# Substitutions in a minibinder against a HIT domain-containing protein

The target is a eukaryotic HIT domain-containing protein.

Target sequence: MASAPTAKGHLLVIPKYHGAKLHNLPDEYLQDILPVVKKLTIALGLNVDGPEGTGYNVLQNNGRIAHQVVDHVHFHLIPKRDEATGLIVGWPAEDADMSELAAYAKELQAKLA

Starting binder sequence: MEYEYVDEKDVPKEVLENMIDFDLKEDRRFVVFEQPVSKDGKPKAYFPGDKDGKEAIIFYFDENGKLKAYIYKKE

This is the structural model for those sequences.
């Protein structure tokens, strides 16, 4: 069968409030998103325990260089049924200074108060 | 997946004829769509384009299999 690439169960959950990036949305339009994604995961049969077998990604991009293409907040639920399909995730690794990371984390925690 | 914006005047007539009305009046604060991957000329997904529910961004595949988008303005 020469069909389009299958991403069966690749869903978009889209808040009805129009805002380009996550921080533009009122909390009330965000509060139900992850609960509904969890429900969809179960409905799609992606709730498989253990390290092997089917996985999935939940993805929300903000800004063009972070690969946001449509200027309205949307959340992807992307089944990962094998190594060849679904989302490929990677990032460059860099050496870290653990004292600098700890200081930065403390600074950020203070801003959440 | 890459796509192009087109003016509504350039959207194929059969795509426009298969439009469904966009309604944001439901109780839940979100909608769920499947990622647009079908190439049957029908609209696949839309996003609110303004806070009043008068605009939407509509996705479809053109005759060459390219993903396109346009702004639909509801009267």
């Amino acid at each position: 069968m020469a069909s389009a690439p299958t991403a069966k169960g690749h869903l978009l959950v889209i808040p009805k409030y129009h805002g380009a990036k996550l921080h533009n949305l009122p909390d009330e339009y965000l509060q139900d998103i992850l609960p509904v994604v969890k429900k969809l995961t179960i409905a799609l049969g992606l709730n498989v325990d253990g390290p092997e077998g089917t996985g999935y990604n939940v993805l929300q991009n903000n800004g063009r260089i972070a690969h946001q293409v449509v200027d309205h907040v949307h959340f992807h639920l992307i089944p990962k049924r094998d190594e060849a399909t679904g989302l490929i995730v990677g990032w460059p690794a860099e050496d870290a200074d653990m004292s600098e990371l700890a200081a930065y984390a403390k600074e950020l925690q203070a801003k959440l108060a | 997946m890459e796509y192009e914006y087109v003016d509504e005047k350039d959207v194929p007539k059969e795509v426009l004829e298969n439009m469904i009305d966009f309604d944001l009046k439901e109780d839940r604060r979100f909608v769920v769509f499947e990622q647009p991957v079908s190439k049957d000329g029908k609209p696949k997904a839309y996003f609110p384009g303004d806070k009043d529910g008068k605009e939407a961004i509509i996705f479809y595949f053109d005759e060459n299999g390219k993903l396109k988008a346009y702004i639909y303005k509801k009267e």

All structures and binding outcomes described here come from computation, and none has been measured.

## The binder's third strand and nearby loops

Step 1 gives the binder valine in place of Glu34, methionine in place of Gln35 and tyrosine in place of Phe47. Predicted binding is reduced. Position 34, in the third strand, loses its charge, and the other two lie in loops. Neither this variant nor the starting design docks reliably, so contacts cannot explain the result. The starting design remains the incumbent, the best design so far.

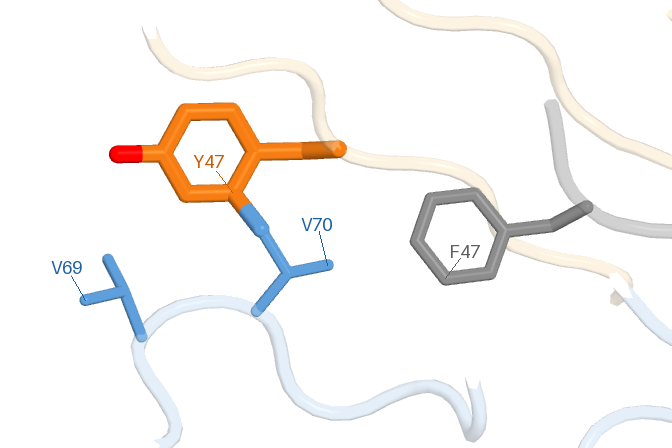
Tyrosine (orange) in place of Phe47 (gray), with the old binder overlaid on the new pose and target Val69 and Val70 in blue. In every panel, a dashed line is a polar contact in that particular model; a bond that most other predictions lack is treated as absent in the text.

Step 2 pairs tyrosine in place of Phe47 with asparagine in place of Gly65, in the fifth strand. Predicted affinity falls, and the pair is dropped. Both substitutions add a polar group, but with the binder's placement still uncertain, neither can be assigned a partner on the target.

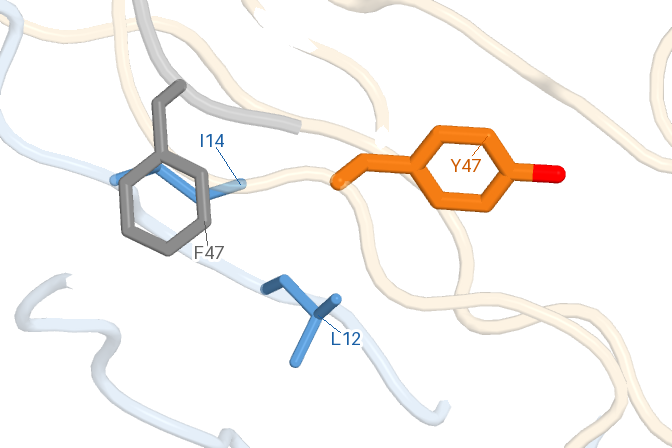
Tyrosine in place of Phe47, with target Leu12 and Ile14 and the old binder overlaid on the new pose.

Step 3 tries valine in place of Phe33 alone, and predicted binding is essentially unchanged. Valine is smaller but still nonpolar and well suited to a strand. The docking remains unresolved, and the incumbent keeps its phenylalanine.

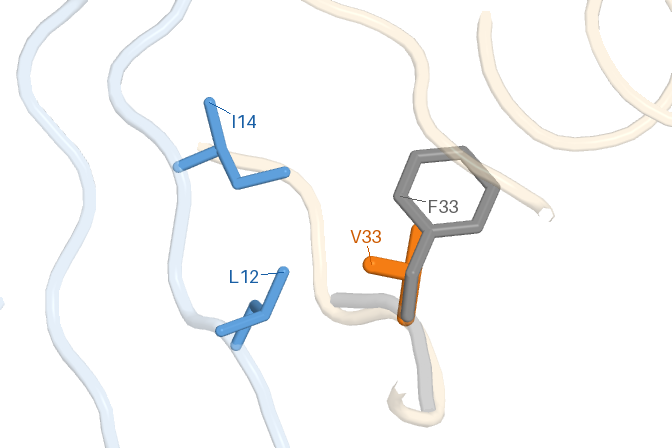
Valine in place of Phe33, shown with target Leu12 and Ile14.

Step 4 introduces phenylalanine in place of Leu24, tryptophan in place of Glu26 and glutamate in place of Phe30. Predicted affinity falls. A binder loop gains two bulky rings while the third strand trades a ring for a charge. No trustworthy complex shows which matters, and none is kept.

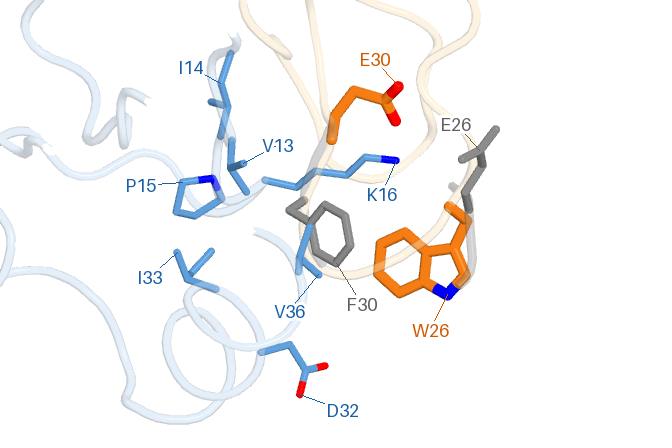
Glutamate in place of Phe30 and tryptophan in place of Glu26, with target Val13 to Lys16, Asp32, Ile33 and Val36.

Step 5 puts tyrosine in place of each of Arg29, Phe30 and Phe47. This leaves predicted binding about the same, and the incumbent stands. Loop position 29 loses a positive charge, while the other two stay aromatic. The binder still has no well-defined position on the target.

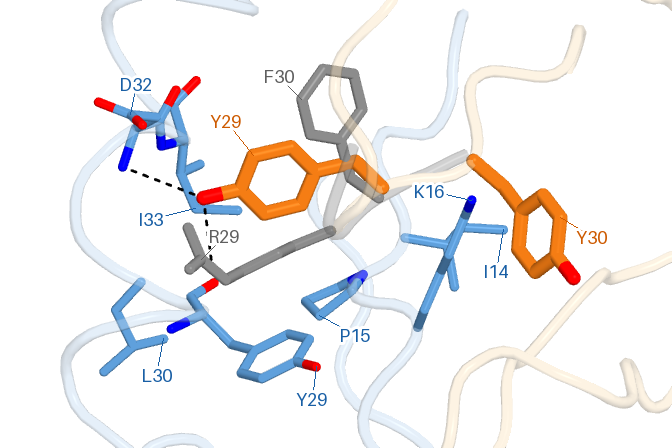
Tyrosines in place of Arg29 and Phe30, with target residues including Pro15, Tyr29, Asp32 and Ile33.

In step 6, methionine in place of Gly49 makes no clear difference to predicted binding. A long nonpolar side chain on this binder loop does not settle the docking, and glycine stays.

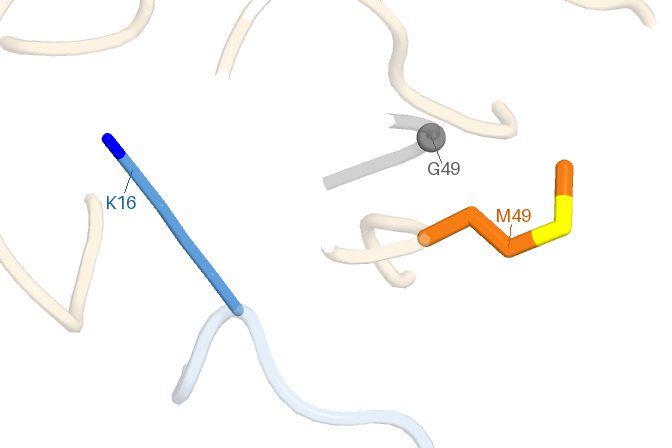
Methionine in place of Gly49, with target Lys16 and the old binder superimposed on the new pose.

Step 7 alters two neighbours in the third strand, with arginine in place of Phe30 and tryptophan in place of Val31. Predicted binding is reduced, and both are discarded. Either the new charge or the extra bulk could be responsible, and there are no dependable contacts to separate them.

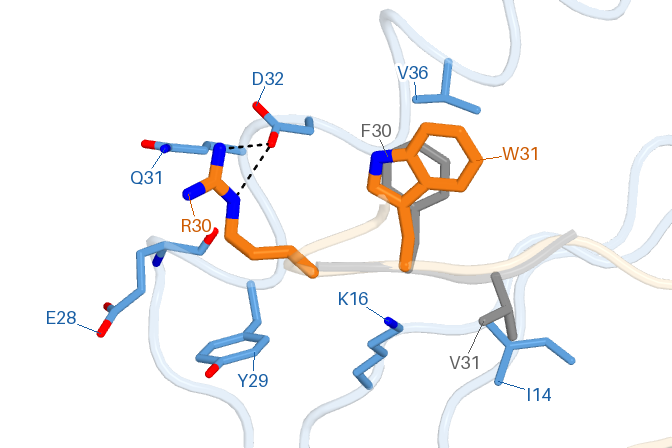
Arginine in place of Phe30 and tryptophan in place of Val31, with target residues including Ile14, Lys16, Tyr29 and Asp32.

Step 8 places glutamate in place of Leu24, isoleucine in place of Glu26 and glutamate in place of Asp50, all in loops. Predicted affinity falls. The first two effectively swap an acidic and a nonpolar position, and the third lengthens an acidic side chain. The pose is too uncertain to offer a reason, and the incumbent holds.

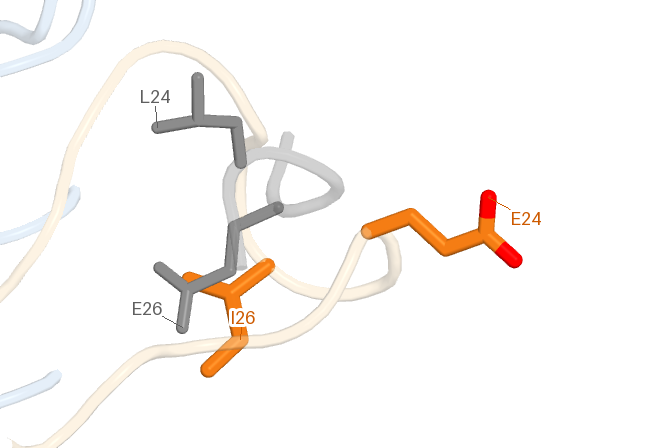
Isoleucine in place of Glu26 and glutamate in place of Leu24, with the old binder overlaid on the new pose and no target residue near enough to draw.

Step 9 combines threonine in place of Glu26, asparagine in place of Phe30 and aspartate in place of Phe33. Predicted binding is reduced, so the set is dropped. Two rings on the third strand become small polar groups. Lost nonpolar surface is a plausible cause, though no reliable complex confirms it.

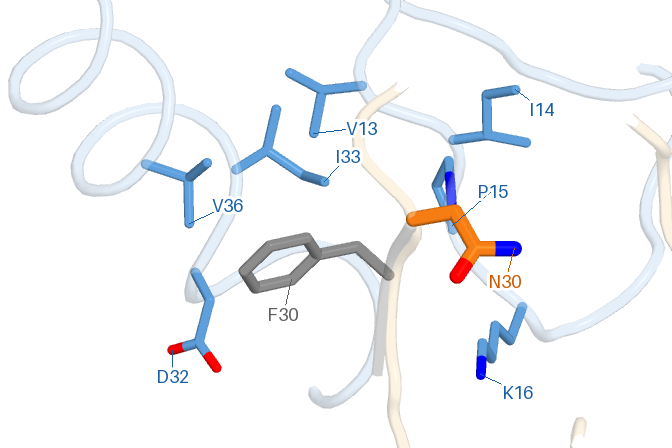
Asparagine in place of Phe30, with target Val13 to Lys16, Asp32, Ile33 and Val36.

Step 10 uses valine in place of Met19 in the second strand, lysine in place of Arg29 and tyrosine in place of Phe30. Predicted binding is about unchanged. The docking is still uncertain, and the starting design remains the incumbent. Both variants with tyrosine at binder position 30 hold level, whereas those with glutamate, arginine or asparagine lose ground. This suggests a preference for a ring there, although each carries other substitutions too.

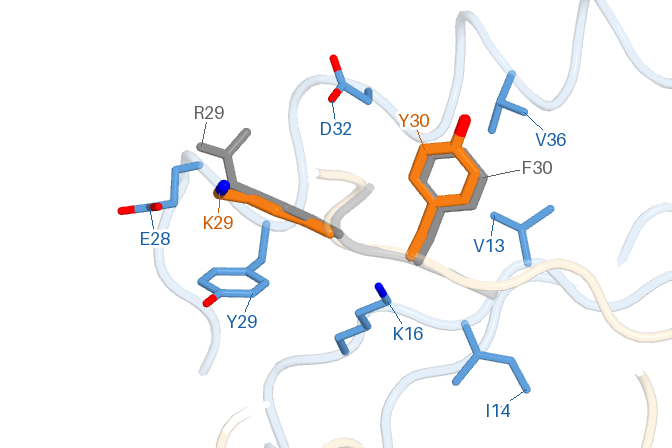
Tyrosine in place of Phe30 and lysine in place of Arg29, with target residues including Val13, Tyr29, Asp32 and Val36.

## Around the target's histidines

Step 11 brings lysine in place of Arg28, methionine in place of Gln35 and glutamine in place of Ile58. Predicted binding is improved, and this variant becomes the incumbent. The binder now takes a defined pose. Its loop residue Lys28 hydrogen bonds through its backbone to target Lys16. Met35, in the loop after the third strand, rests against target His10, and their backbones share a hydrogen bond. In the fourth strand, Gln58 contacts target Val70 and His74 and hydrogen bonds to the histidine.

An isoleucine side chain cannot form that bond, so glutamine may suit this partly polar patch better. No substitution is isolated, however, and Met35 also appears in step 1, where predicted affinity falls.

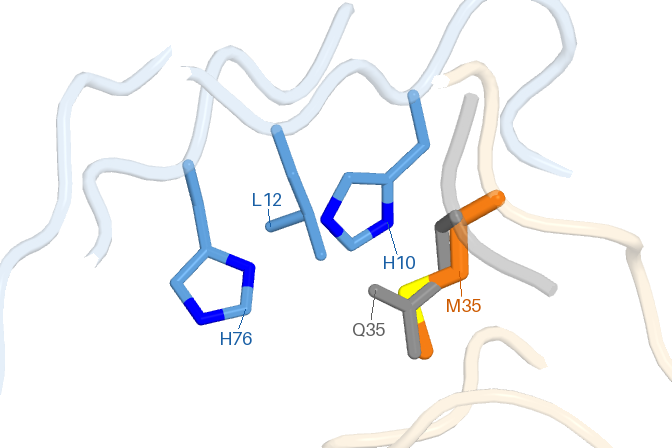
Methionine in place of Gln35, with target His10, Leu12 and His76.

Step 12 tests asparagine in place of Glu63, in a binder loop. Predicted affinity falls sharply. Glu63 lies against target His18 in the incumbent, and with asparagine the whole binder loses its reliable placement. The longer, negatively charged side chain may fit better beside the histidine, but that contact alone hardly explains so large an effect. Glutamate is retained.

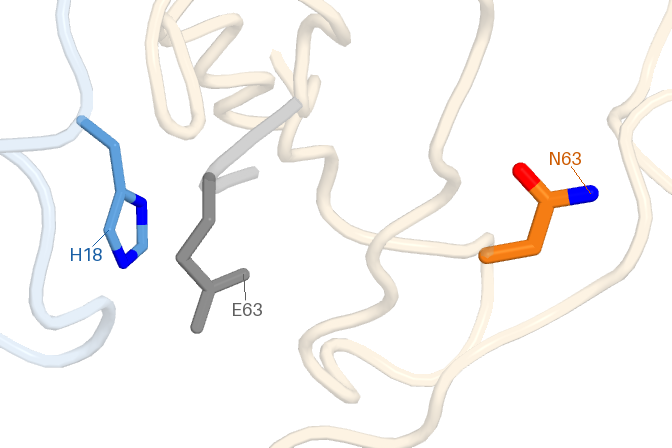
Asparagine in place of Glu63, with target His18 and the variant overlaid on the earlier design's pose.

Step 13 has arginine in place of Lys25, leucine in place of Val37 and isoleucine in place of Phe61. Predicted binding is reduced, and the incumbent stays. In the binder's loops, Arg25 preserves the salt bridge to target Asp32, and position 37 only grazes the target with either side chain.

The larger change is in the fourth strand. Phe61 nestles against target Ile14, Lys16 and His72, with backbone hydrogen bonds to His18 and His72, whereas Ile61 makes no lasting contact. Binder Leu24 and Arg29 also stop packing against target Asp32, and Glu63 leaves target His18. Losing the broad, flat ring is the likeliest cause, though it is not tested alone.

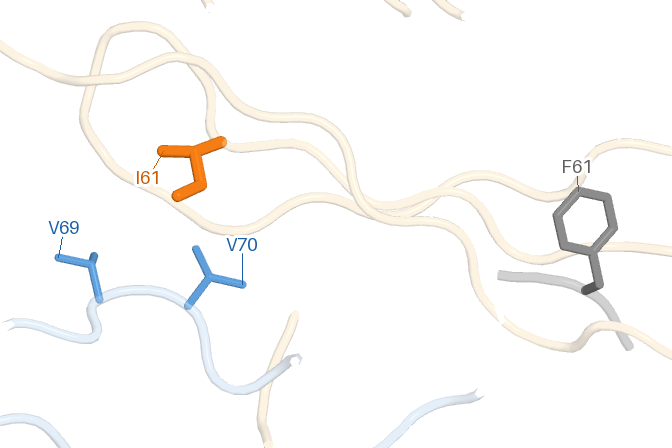
Isoleucine in place of Phe61, with target Val69 and Val70 and the old binder superimposed on the new pose.

## Along the target's strand and its Val69–Val70 loop

Step 14 sets valine in place of Glu34 and serine in place of Gly65. Predicted affinity rises, and both are carried forward. Binder Glu34 touches target Leu11 and hydrogen bonds to the backbone of target Gly9. Valine gives up the bond but keeps the leucine contact, for which a nonpolar, strand-favoring residue seems a better match. Where Gly65 has no steady partner, Ser65 leans on target Lys16 and hydrogen bonds to its backbone.

Elsewhere, binder Phe33 gains contact with target Leu12, while Tyr3, Leu24 and Tyr60 lose contact with target Val69, Asp32 and Val70, respectively. Either substitution could account for the gain. Val34 is also part of the rejected step 1, so any benefit may depend on its surroundings.

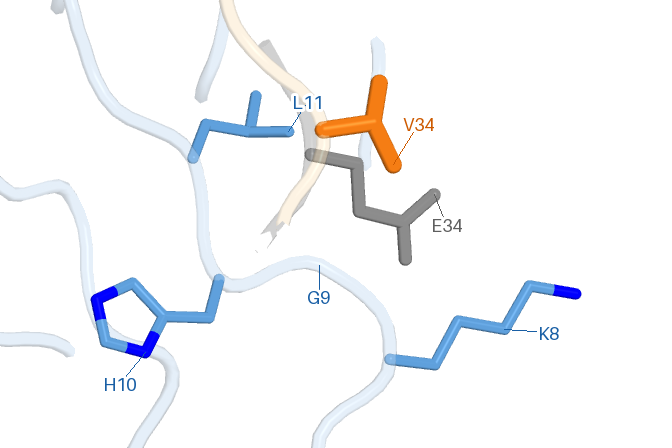
Valine in place of Glu34, with target Lys8, Gly9, His10 and Leu11.

With proline in place of Phe59 in step 15, predicted binding is improved, giving a new incumbent. Both side chains sit against target Ile14. Neighbouring binder Gln58 now reaches target Leu12 and recovers the packing and hydrogen bond with target His74 seen in step 11. Binder Glu63 and Ser65 no longer pack against target His18 and Lys16, respectively.

Proline often disrupts strands because it lacks a backbone amide hydrogen. Here its small, rigid ring may shape the fourth strand so that Gln58 fits more closely.

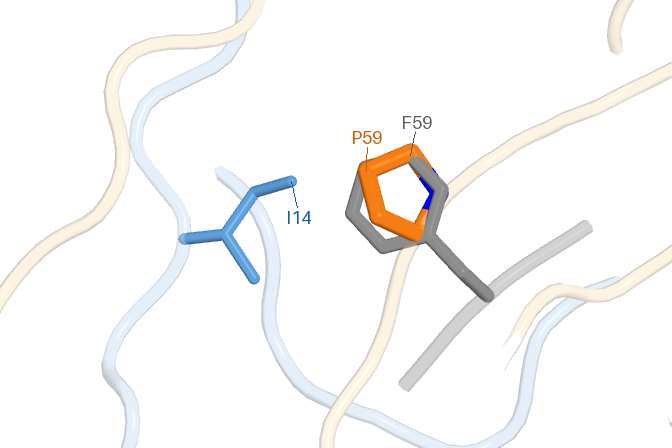
Proline in place of Phe59, shown with target Ile14.

Step 16 introduces leucine in place of Tyr3, lysine in place of Glu55 and valine in place of Tyr70. Predicted affinity rises, and all three join the incumbent. Near the binder's amino terminus, Tyr3 is modelled against target Val69 again before the substitution, while Leu3 only brushes target Arg64 and Val69. In the fifth strand, binder Tyr70 covers target Val69 and Val70, and the new valine keeps only the latter. Position 55, in the fourth strand, has no stable target contact with either charge.

Binder Met1 now meets target Val69 and Glu63 returns to target His18, while Val31 loses its packing with target Lys16. Smaller side chains may let the binder settle around the target's valines, but the contacts do not clearly explain the gain or single out a substitution.

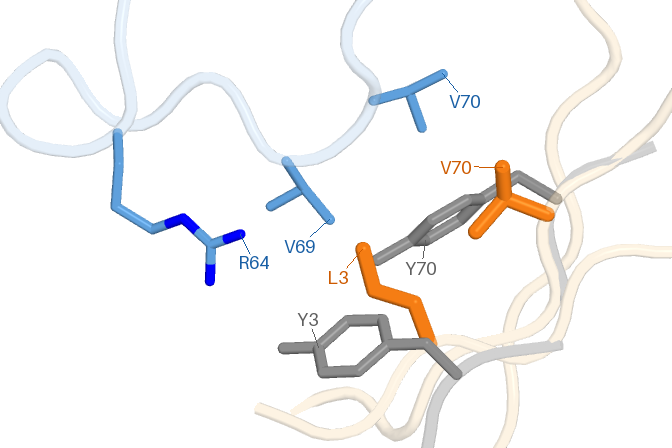
Valine in place of Tyr70 and leucine in place of Tyr3, with target Arg64, Val69 and Val70.

Step 17 tries isoleucine in place of Val34 and glutamate in place of Tyr60. Predicted binding is greatly reduced, and neither is kept. Ile34 touches target Leu11 as valine does. In the fourth strand, Tyr60 spans target Val70 and His72 in the incumbent, but Glu60 reaches only the histidine. Binder Glu63 also loses target His18, while Val31 regains target Lys16. Trading an aromatic ring for a charge beside a nonpolar valine probably does most of the harm, although a contribution from Ile34 cannot be excluded.

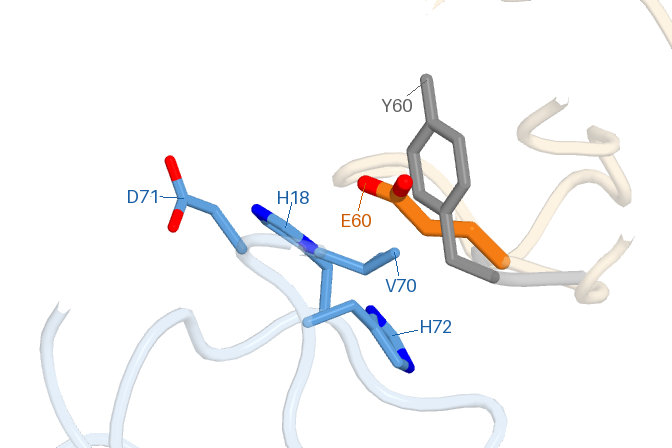
Glutamate in place of Tyr60, with target His18, Val70, Asp71 and His72.

## The whole interface

The best design is the incumbent from step 16, which carries the substitutions of steps 11, 14, 15 and 16. Its predicted binding is greatly improved over the start, and its interface is modelled with confidence.

Final binder sequence: MELEYVDEKDVPKEVLENMIDFDLKEDKRFVVFVMPVSKDGKPKAYFPGDKDGKKAIQPYFDENSKLKAVIYKKE

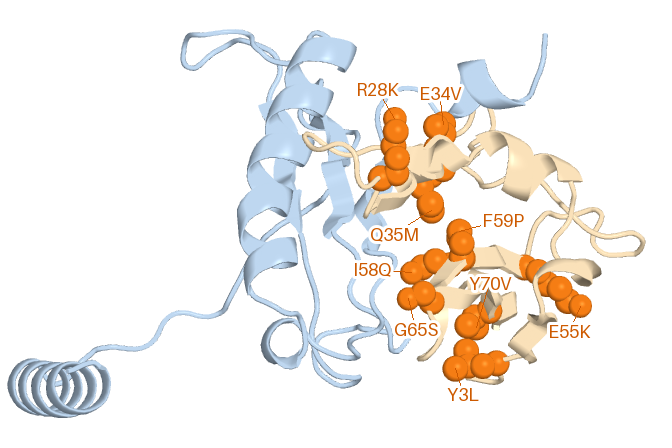
The final complex, with the target in pale blue, the binder in pale orange and side chains that differ from the start as orange spheres.

The predictions favor a binder that pairs a strand with the target's own. Binder Arg29, Val31, Phe33 and Met35 form backbone hydrogen bonds with target Lys16, Ile14, Leu12 and His10, respectively. The side chains between them are nonpolar. Binder Phe30 lies between the target's strand and helix, against Val13, Pro15, Tyr29, Asp32, Ile33 and Val36, while binder Val32 and Val34 cover target Leu11. Along the helix, binder Phe22 and Leu24 meet target Val36, and the positive Lys25 and Arg29 form salt bridges with target Asp32. Binder Asp21 pairs with target Lys16.

On the binder's fourth strand, the predictions favor a hydrogen-bonding glutamine at 58 facing target His74, proline over phenylalanine at 59, and aromatic rings at 60 and 61 around target His72. Glutamate is preferred at loop position 63, and serine at 65 and valine at 70 accompany gains. Of the retained substitutions, only Pro59 is shown to raise predicted affinity by itself.

The clearest thing to avoid is asparagine in place of Glu63. With less certainty, because the substitutions come in groups, the predictions also argue against charged or small polar residues at binder position 30, glutamate at 60 and isoleucine at 61, each of which removes a ring that lies against the target in the final model.